Designing a minibinder against a DUF3846 domain-containing protein from Faecalibacillus

Target sequence: MKILIKHPETKPEELEILKLDLQNLSALLECWDIEVIKRPPFDELDIIILADGDGKLRDKQYNFEMWHGGIDKTVLVGTVLFVGINKQDQWIGLSNEQINFVKESFK

Starting binder, 66 residues: GASREEIEAAVRQAVERARERLAASDDSERLLLMFFELSDGTWVQVDVRVTRDEVEVEPSEPFPLQ

In silico complex, binder last:
């Protein structure tokens, strides 16, 4: 299945992964405590963002930020993952349409 | 429908915010995905990448949200 990995100062890259389990995702994010970020427009497209829940405490490098309504900011640091989610709240691979949407946001 | 003026105002705000964020940091770059609700209830996404040398900005087409 495919997901997207985005490192600071790089564009999102496609990553083929055999299984979406906590051990694999924690290794990719270089963290133990995974934060799940569900924000528009990504969550309306069944895309969630995964990040290091302790990344700011560990002073990880700035990646990007999202702003809603001009004042509500979400700052992401360190490596992040873009992953699909189904109606059962299970983490799944991204479709081609979802991949294209994320890549367009960072092109 | 959403007016051209509203989208242009969103773009100006996004660029201004991106420059403020870069200036307040030691980073070489800031990437902002900014989401604005327009008067007709649709949304626009304005993506900004700012560095010391350049500003890249791209508004989306307006889209509905729930």
């Amino acid at each position: 299945m495919k997901i997207l990995i985005k490192h600071p100062e790089t564009k999102p890259e496609e990553l083929e992964i055999l299984k979406l389990d906590l051990q694999n995702l924690s290794a990719l994010l270089e963290c133990w405590d995974i934060e799940v970020i569900k924000r528009p427009p990504f969550d309306e497209l069944d895309i969630i963002i995964l990040a290091d829940g302790d990344g700011k405490l560990r002073d990880k490098q700035y990646n990007f930020e999202m702003w809603h309504g001009g004042i509500d900011k979400t700052v992401l640091v360190g490596t992040v993952l873009f992953v699909g989610i189904n109606k059962q709240d299970q983490w799944i691979g991204l479709s081609n349409e979802q991949i294209n949407f994320v890549k367009e946001s960072f092109k | 429908g959403a007016s051209r003026e509203e989208i242009e105002a969103a773009v100006r705000q996004a660029v201004e915010r991106a420059r403020e964020r870069l200036a307040a940091s030691d980073d070489s770059e800031r990437l902002l995905l900014m989401f604005f609700e327009l008067s007709d209830g649709t949304w626009v996404q304005v993506d900004v990448r700012v560095t010391r040398d350049e500003v890249e900005v791209e508004p989306s087409e307006p889209f509905p949200l729930q």

The site centers on a target strand running from Asn63 to His68, flanked by Tyr62, Gly69 and Gly70. Nearby helices contribute Pro41, Phe42, Glu44, Phe101, Ser105 and Phe106. The binder's first strand pairs with the target strand through the backbones of binder Leu31, Leu33 and Phe35, while its first helix reaches target Trp67.

Every structure and binding verdict here comes from computation rather than experiment. Each step makes mutations in the current lead, initially the starting binder, and is judged against it.

Step 1. Does Q45E+L65F help or harm binding?

Result: It harms predicted binding severely. In the current lead, Gln45 on the second strand hydrogen-bonds to target Ser105, and Leu65 in the tail rests against target Glu44. The variant cannot be placed reliably on the target, so there are no new contacts to explain the drop.

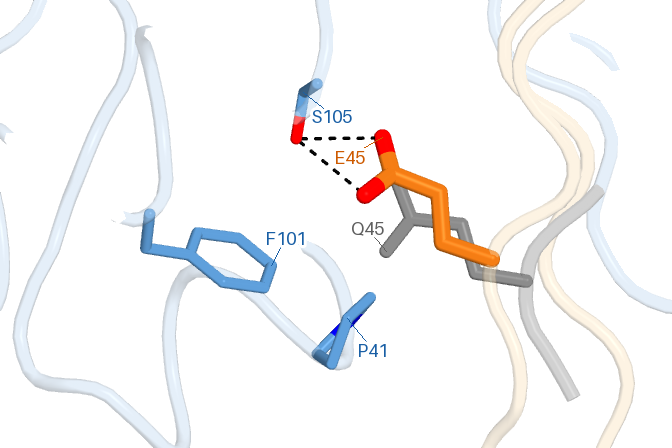
Q45E near target Pro41, Phe101 and Ser105, with the old side chain gray, the new one orange and target residues blue. In every panel, a dashed line is a polar contact in that particular model; the text follows the consensus of the predictions, so the two can differ.

Step 2. What is the binding outcome of R17F+L65M?

Result: A predicted reduction. Binder Arg17, on the helix, lies against target Trp67 and hydrogen-bonds to the target's Gly70 backbone. Phenylalanine gives up both and only grazes Gly70, a plausible cost. Binder Met65 meanwhile trades target Glu44 for Pro40.

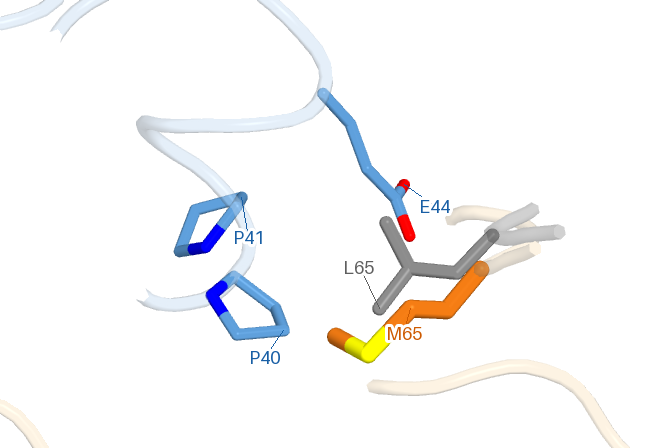
L65M beside target Pro40, Pro41 and Glu44.

Step 3. Would R17I+F35A be preferred over the current lead?

Result: Yes, it is predicted to bind better and becomes the current lead. Binder Ile17 loses arginine's hydrogen bond but touches both target Trp67 and Gly70, suggesting that a compact hydrophobic group is enough here. Binder Ala35 keeps the strand pairing and meets target Pro40 and Pro41, but leaves Met66 and His68. Binder Trp43 now reaches target His68 and Glu44, perhaps compensating. Neither mutation can be credited alone.

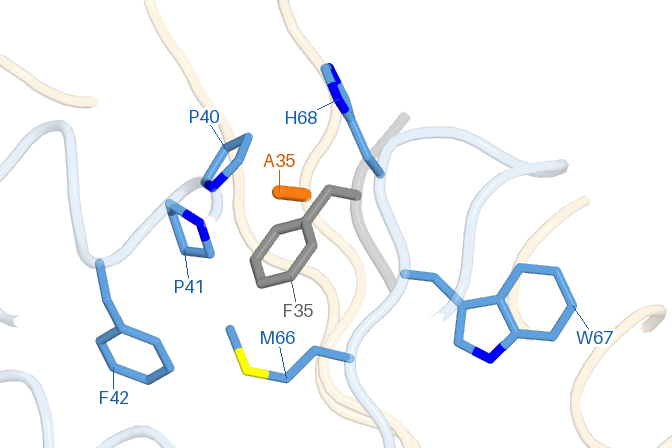
F35A among target Pro40, Pro41, Phe42, Met66 and His68.

Step 4. Is binding stronger or weaker with S3T+M34F+A35F?

Result: Stronger in the model, and all three mutations are carried forward. The restored binder Phe35 touches target Pro41, Phe42, Met66 and His68, a largely nonpolar patch that should suit a ring. Binder Phe34 replaces methionine against target Trp67, setting one aromatic beside another. Position 3 has no steady target contact as either residue, so the strand mutations are the likelier contributors.

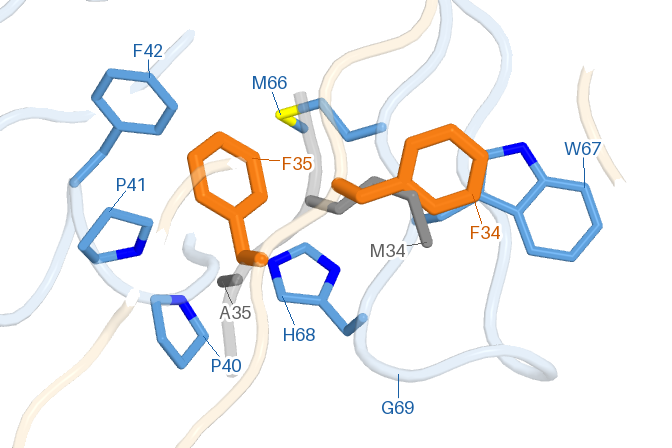
A35F and M34F with target Pro41, Phe42, Met66, Trp67 and His68.

Step 5. Up, down or flat: where does binding go after R21K+F63Y+L65M?

Result: Far down, by prediction. On the binder helix, Arg21 forms a salt bridge with target Glu65. Lysine loses it while staying near the positive target Lys73, probably a poor exchange. In the binder's tail, Tyr63 keeps target Pro41 and adds Phe101, bringing a hydroxyl into nonpolar surroundings, while Met65 keeps leucine's partners.

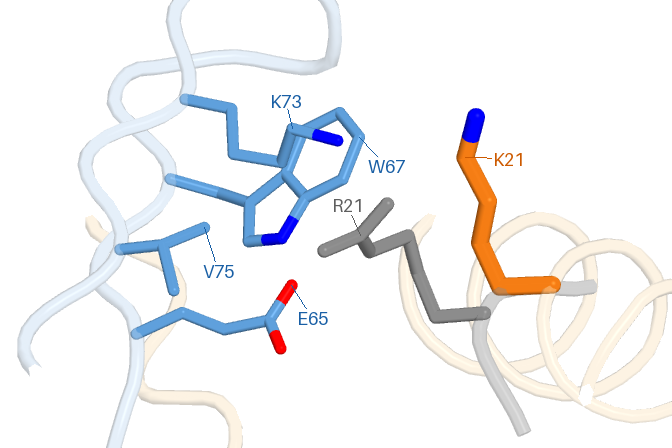
R21K near target Glu65, Trp67 and Lys73.

Step 6. Is binding helped or harmed by R30L+L33F+F36L?

Result: Harmed, according to the model. All three sit on the binder's first strand. Leu30 stays against target Tyr62 but cannot make arginine's salt bridge to target Glu65. Phe33 keeps target Phe64 and Phe106, and Leu36 keeps target Gly69. Binder Leu31, however, loses target Phe106, possibly crowded out by the larger Phe33.

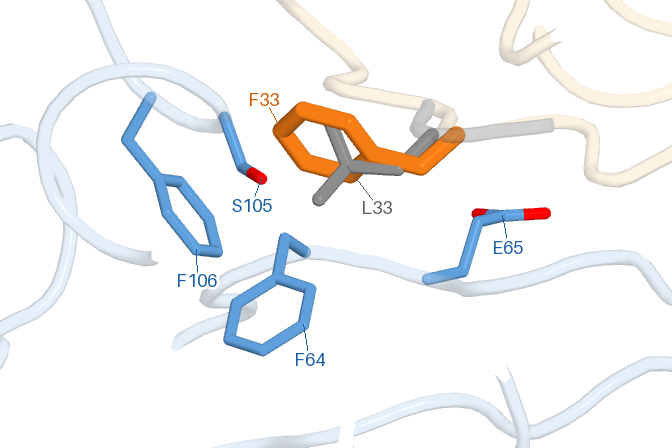
L33F beside target Phe64, Glu65 and Phe106.

Step 7. What outcome for binding follows F36Y+F63Y?

Result: A large predicted reduction. Each mutation adds just a hydroxyl. Binder Tyr36 extends from target Gly69 to Gly70, and binder Tyr63 again adds target Phe101 to Pro41. But binder Ile17 loses target Trp67 and Gly70, and binder Arg21 loses its salt bridge. The helix seems to have been unseated, which may outweigh the added contacts.

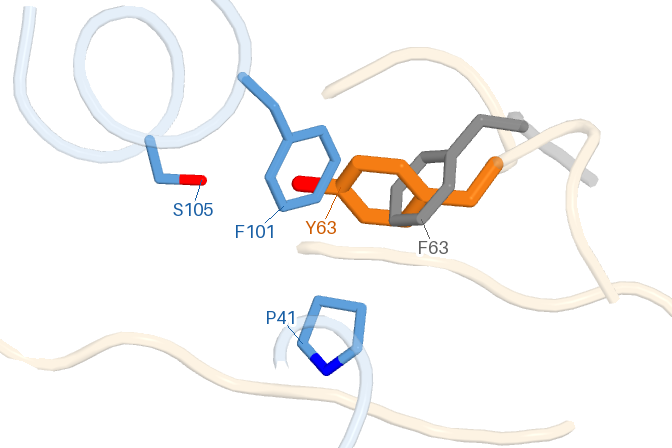
F63Y near target Pro41, Phe101 and Ser105.

Step 8. Would D27Y+F63D engage the target better than the current lead?

Result: No, the current lead is expected to bind far better. Binder Tyr27, in a loop, settles against target Tyr62, which aspartate only brushes. Binder Asp63, though, abandons target Pro41 and scarcely reaches Phe101, and binder Leu65 loses target Pro41 and Glu44. Together with the tyrosine variants, this suggests that position 63 prefers a wholly nonpolar side chain.

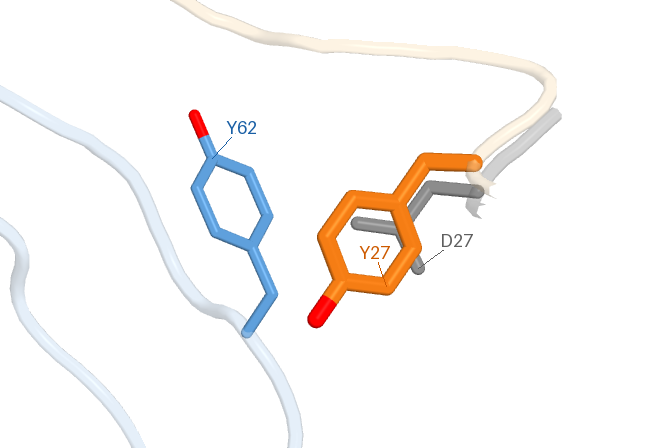
D27Y next to target Tyr62.

Step 9. Stronger or weaker: which word fits R30L+D47N?

Result: Stronger, as predicted, making this the current lead. On the binder's second strand, Asp47 only skims target Glu104 and Ser105. Asparagine hydrogen-bonds to the target's Ser105 backbone and removes a negative charge near Glu104, both plausible benefits. Binder Leu30 again keeps target Tyr62 without the bridge to Glu65. Since R30L also appears in step 6, that bridge looks dispensable, and the accompanying mutations explain the different outcomes.

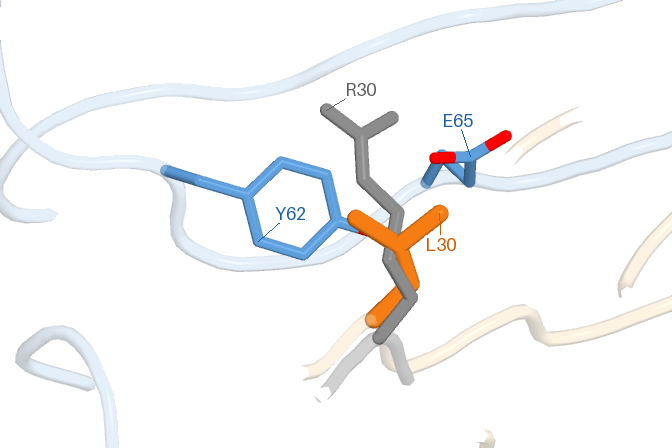
R30L with target Tyr62 and Glu65.

Step 10. Does binding go up, down or stay flat with F34L+Q45D?

Result: Down, in the prediction. Binder Leu34 still touches target Trp67, though with no ring, and binder Leu32 loses that contact. In the current lead, Gln45 lies against target Ser105 and hydrogen-bonds to both its side chain and backbone. Aspartate keeps only the side-chain bond, probably because it is shorter and has no amide hydrogen to donate.

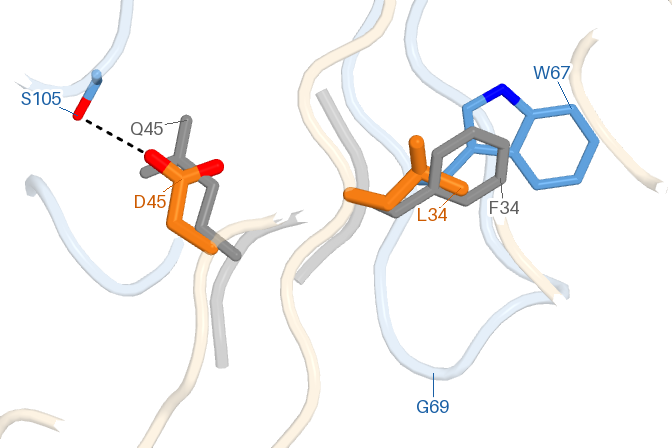
Q45D and F34L with target Trp67, Gly69 and Ser105.

Step 11. Do the mutations I17F+L31I help binding or harm it?

Result: They harm it greatly in the model. Binder Phe17 touches target Gly70 but misses Trp67, as in step 2, and binder Arg21 loses that tryptophan too. Binder Ile31 keeps its backbone bonds and target Phe64 but no longer reaches Phe106. Isoleucine branches nearer the backbone than leucine, which may stop it spanning both rings.

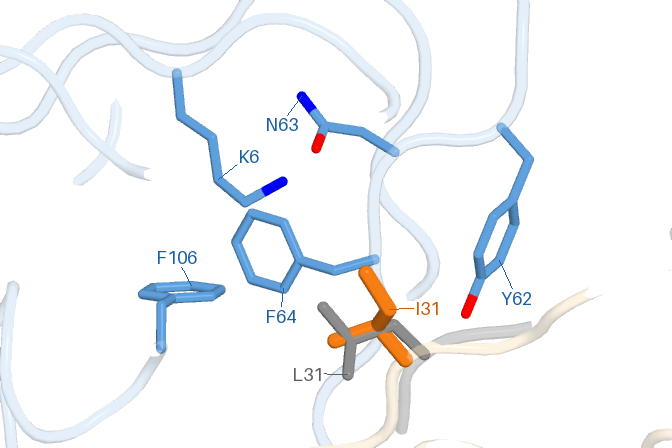
L31I near target Tyr62, Phe64 and Phe106.

Step 12. What happens to binding with L33A+F34P?

Result: A steep predicted reduction, and the binder shifts position. Binder Ala33 gives up target Phe106 and the backbone pairing with Glu65 and Trp67, bonding to Tyr62 instead. Binder Pro34 moves from target Trp67 to Glu65, which now pairs with binder Phe35. The strand has slipped out of register, plausibly because proline distorts it and alanine anchors it poorly.

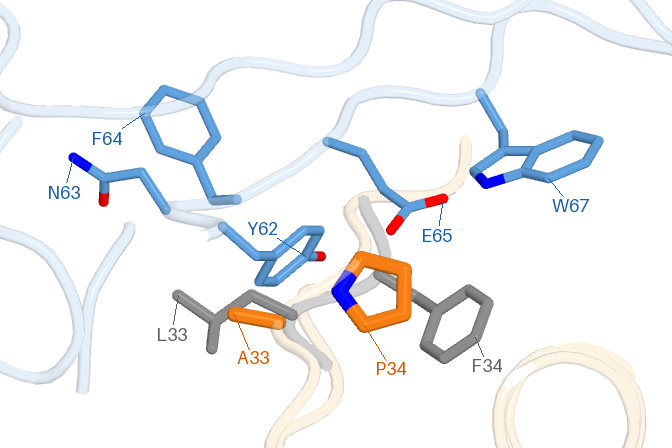
L33A and F34P near target Tyr62, Phe64, Glu65 and Trp67, with the old binder laid onto the new pose.

Step 13. Is D27W+L33M+Q45T preferable to the current lead?

Result: No, the current lead has the better predicted binding. Binder Trp27 keeps target Tyr62, and binder Met33 spreads from target Phe106 to Phe42, Phe64, Met66 and Ser105. Yet binder Leu31 loses target Phe106, binder Phe35 loses target His68, and the short Thr45 forfeits glutamine's bonds to target Ser105. One side chain's gains apparently fail to repay its neighbors' losses.

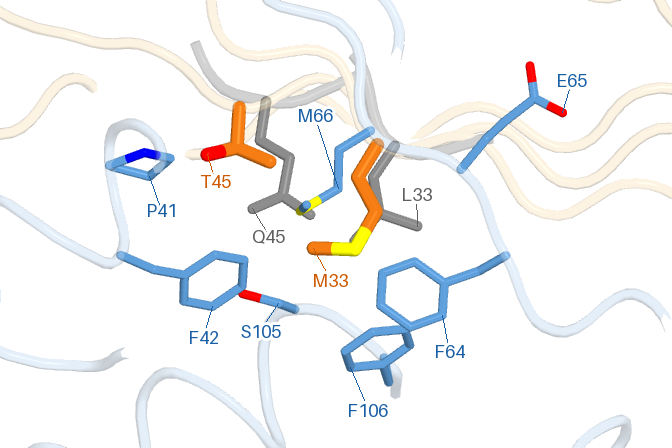
L33M and Q45T with target Phe42, Phe64, Met66, Ser105 and Phe106.

Step 14. Does L32Y+N47Y+L65H make binding stronger or weaker?

Result: Weaker, as modelled. Binder Tyr32 retains leucine's contacts with target Glu65 and Trp67, but binder Arg21 loses Trp67. Binder Tyr47 trades the bond to the target's Ser105 backbone for contact with Phe106 and Lys107. Binder His65 gains a hydrogen bond to target Glu44 but leaves Pro41. The contacts do not reveal which exchange costs most.

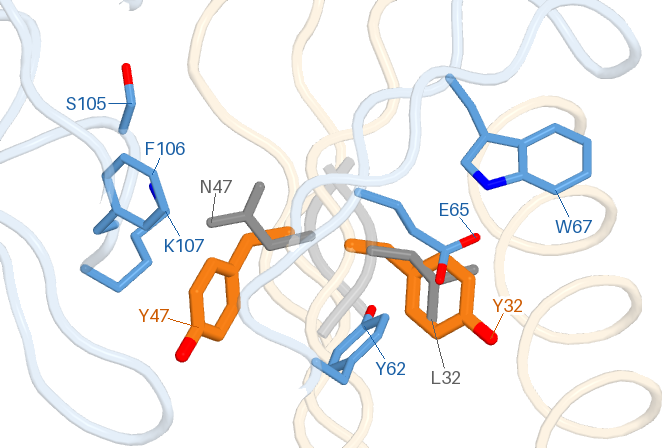
L32Y and N47Y with target Glu65, Trp67, Ser105, Phe106 and Lys107.

Step 15. Up, down or flat for binding after F35L+N47T?

Result: About flat in the prediction, so the current lead stays. Binder Leu35 keeps the strand pairing and target Pro41, adds Pro40, and gives up Phe42, Met66 and His68. Binder Thr47 preserves the bond to the target's Ser105 backbone. Binder Gln45 loses its own bond there, but binder Arg49 gains bonds to the backbone of target Phe106 and Lys107, so gains and losses may cancel.

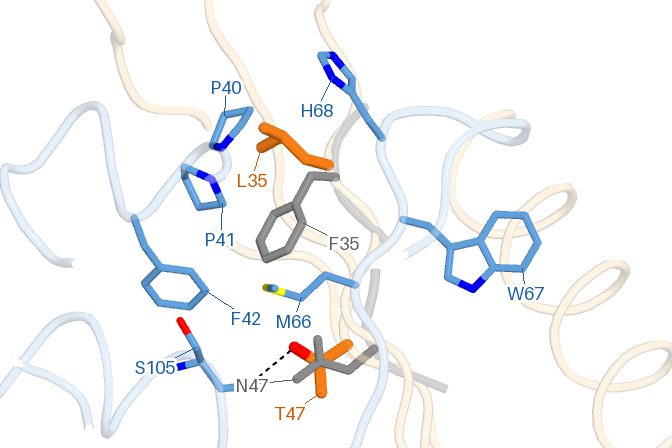
F35L and N47T with target Pro40, Pro41, Phe42, His68 and Ser105.

Step 16. Will L30R+L31P help or harm binding?

Result: Harm, by a wide predicted margin. Binder Arg30 touches target Tyr62 without recovering its old salt bridge. Binder Pro31 keeps target Phe64 but loses Phe106, and binder Asn47 loses its bond to target Ser105. Backbone bonds persist at position 31 in the model, but proline has no amide hydrogen and probably strains the pairing.

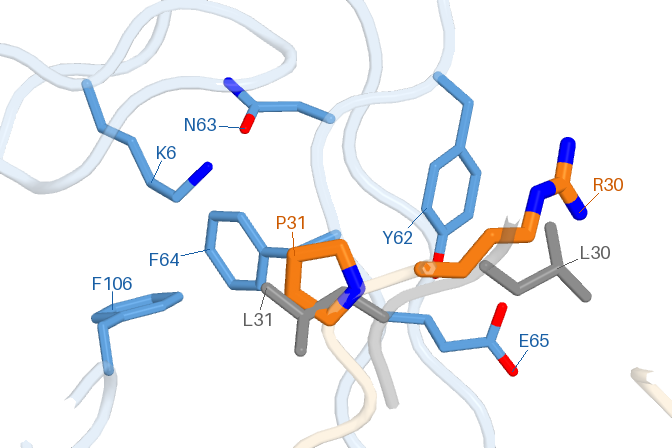
L31P and L30R near target Tyr62, Phe64, Glu65 and Phe106.

Step 17. What is the effect of E29G+F36E on binding?

Result: A computed reduction. Binder position 29 hardly meets target Tyr62 either way, though glycine may loosen the strand. Binder Phe36 lies against target Gly69, whereas glutamate only skirts Gly69 and Gly70, and binder Phe35 loses its backbone bond to Gly69. A flat ring probably covers this glycine loop better than a charged group.

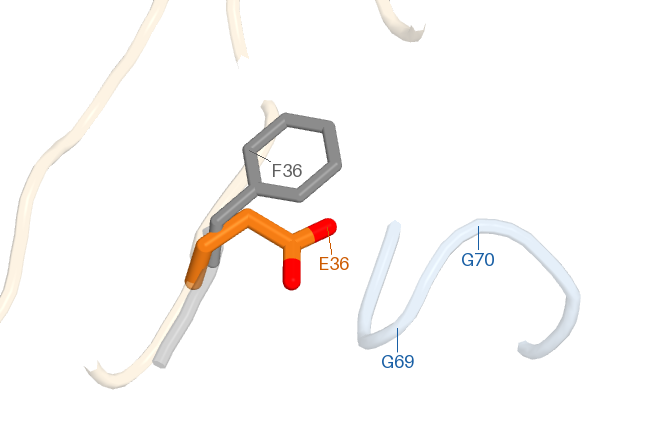
F36E beside target Gly69 and Gly70.

Step 18. Would L31R+L33I be chosen over the current lead?

Result: No, the current lead is predicted to bind better. Binder Ile33 reproduces leucine's backbone pairing and its contact with target Phe106. Binder Arg31 keeps its backbone bonds but loses both target Phe64 and Phe106, making it the likelier cause. A charged side chain seems ill suited to this aromatic patch.

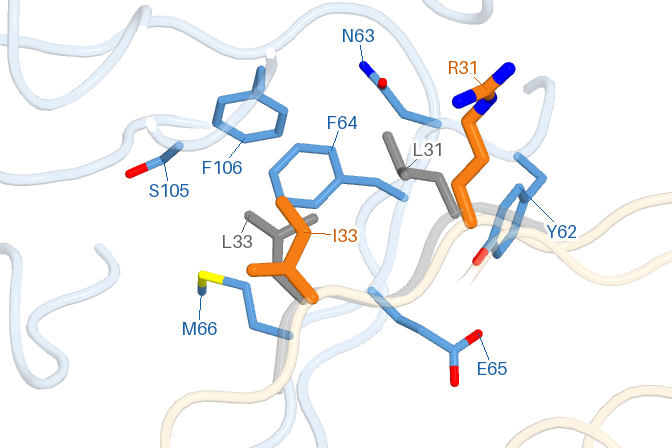
L33I and L31R with target Tyr62, Phe64, Glu65 and Phe106.

The best design overall is the lead from step 9, carrying S3T+R17I+R30L+M34F+D47N. Its modelled interface is confident, and its predicted binding is far better than the starting binder's.

Final sequence: GATREEIEAAVRQAVEIARERLAASDDSELLLLFFFELSDGTWVQVNVRVTRDEVEVEPSEPFPLQ

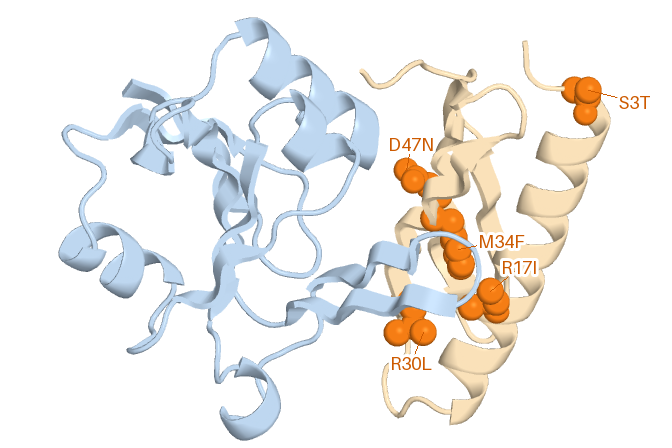
The whole final complex, with the target pale blue, the binder pale orange and side chains that differ from the start as orange spheres.

What does this target want from a binder? Mutations always came in groups, so preferences at single positions are inferences. The predictions favor an unbroken strand, with binder positions 31, 33 and 35 paired to target Glu65, Trp67 and Gly69. They favor leucine at 31 to span target Phe64 and Phe106, and leucine beside it at 33. Position 35 is more forgiving: phenylalanine covers the patch around target Pro41, but a variant with leucine fares about as well.

Around target Trp67, the predictions favor binder Ile17, Leu32 and Phe34, with Arg21 bridging to target Glu65. At target Ser105, they favor neutral hydrogen-bond donors on the binder: glutamine at 45 and asparagine or threonine at 47. Nonpolar binder residues complete the edges, with Leu30 on target Tyr62, Phe36 on Gly69, and Phe63 and Leu65 on Pro41.

The predictions argue against proline in the binder's pairing strand, phenylalanine at 17, acids at 36 or 45, arginine at 31 and polar groups at 63. They also discourage mutations that gain new contacts while displacing neighbors from target Trp67 or Phe106.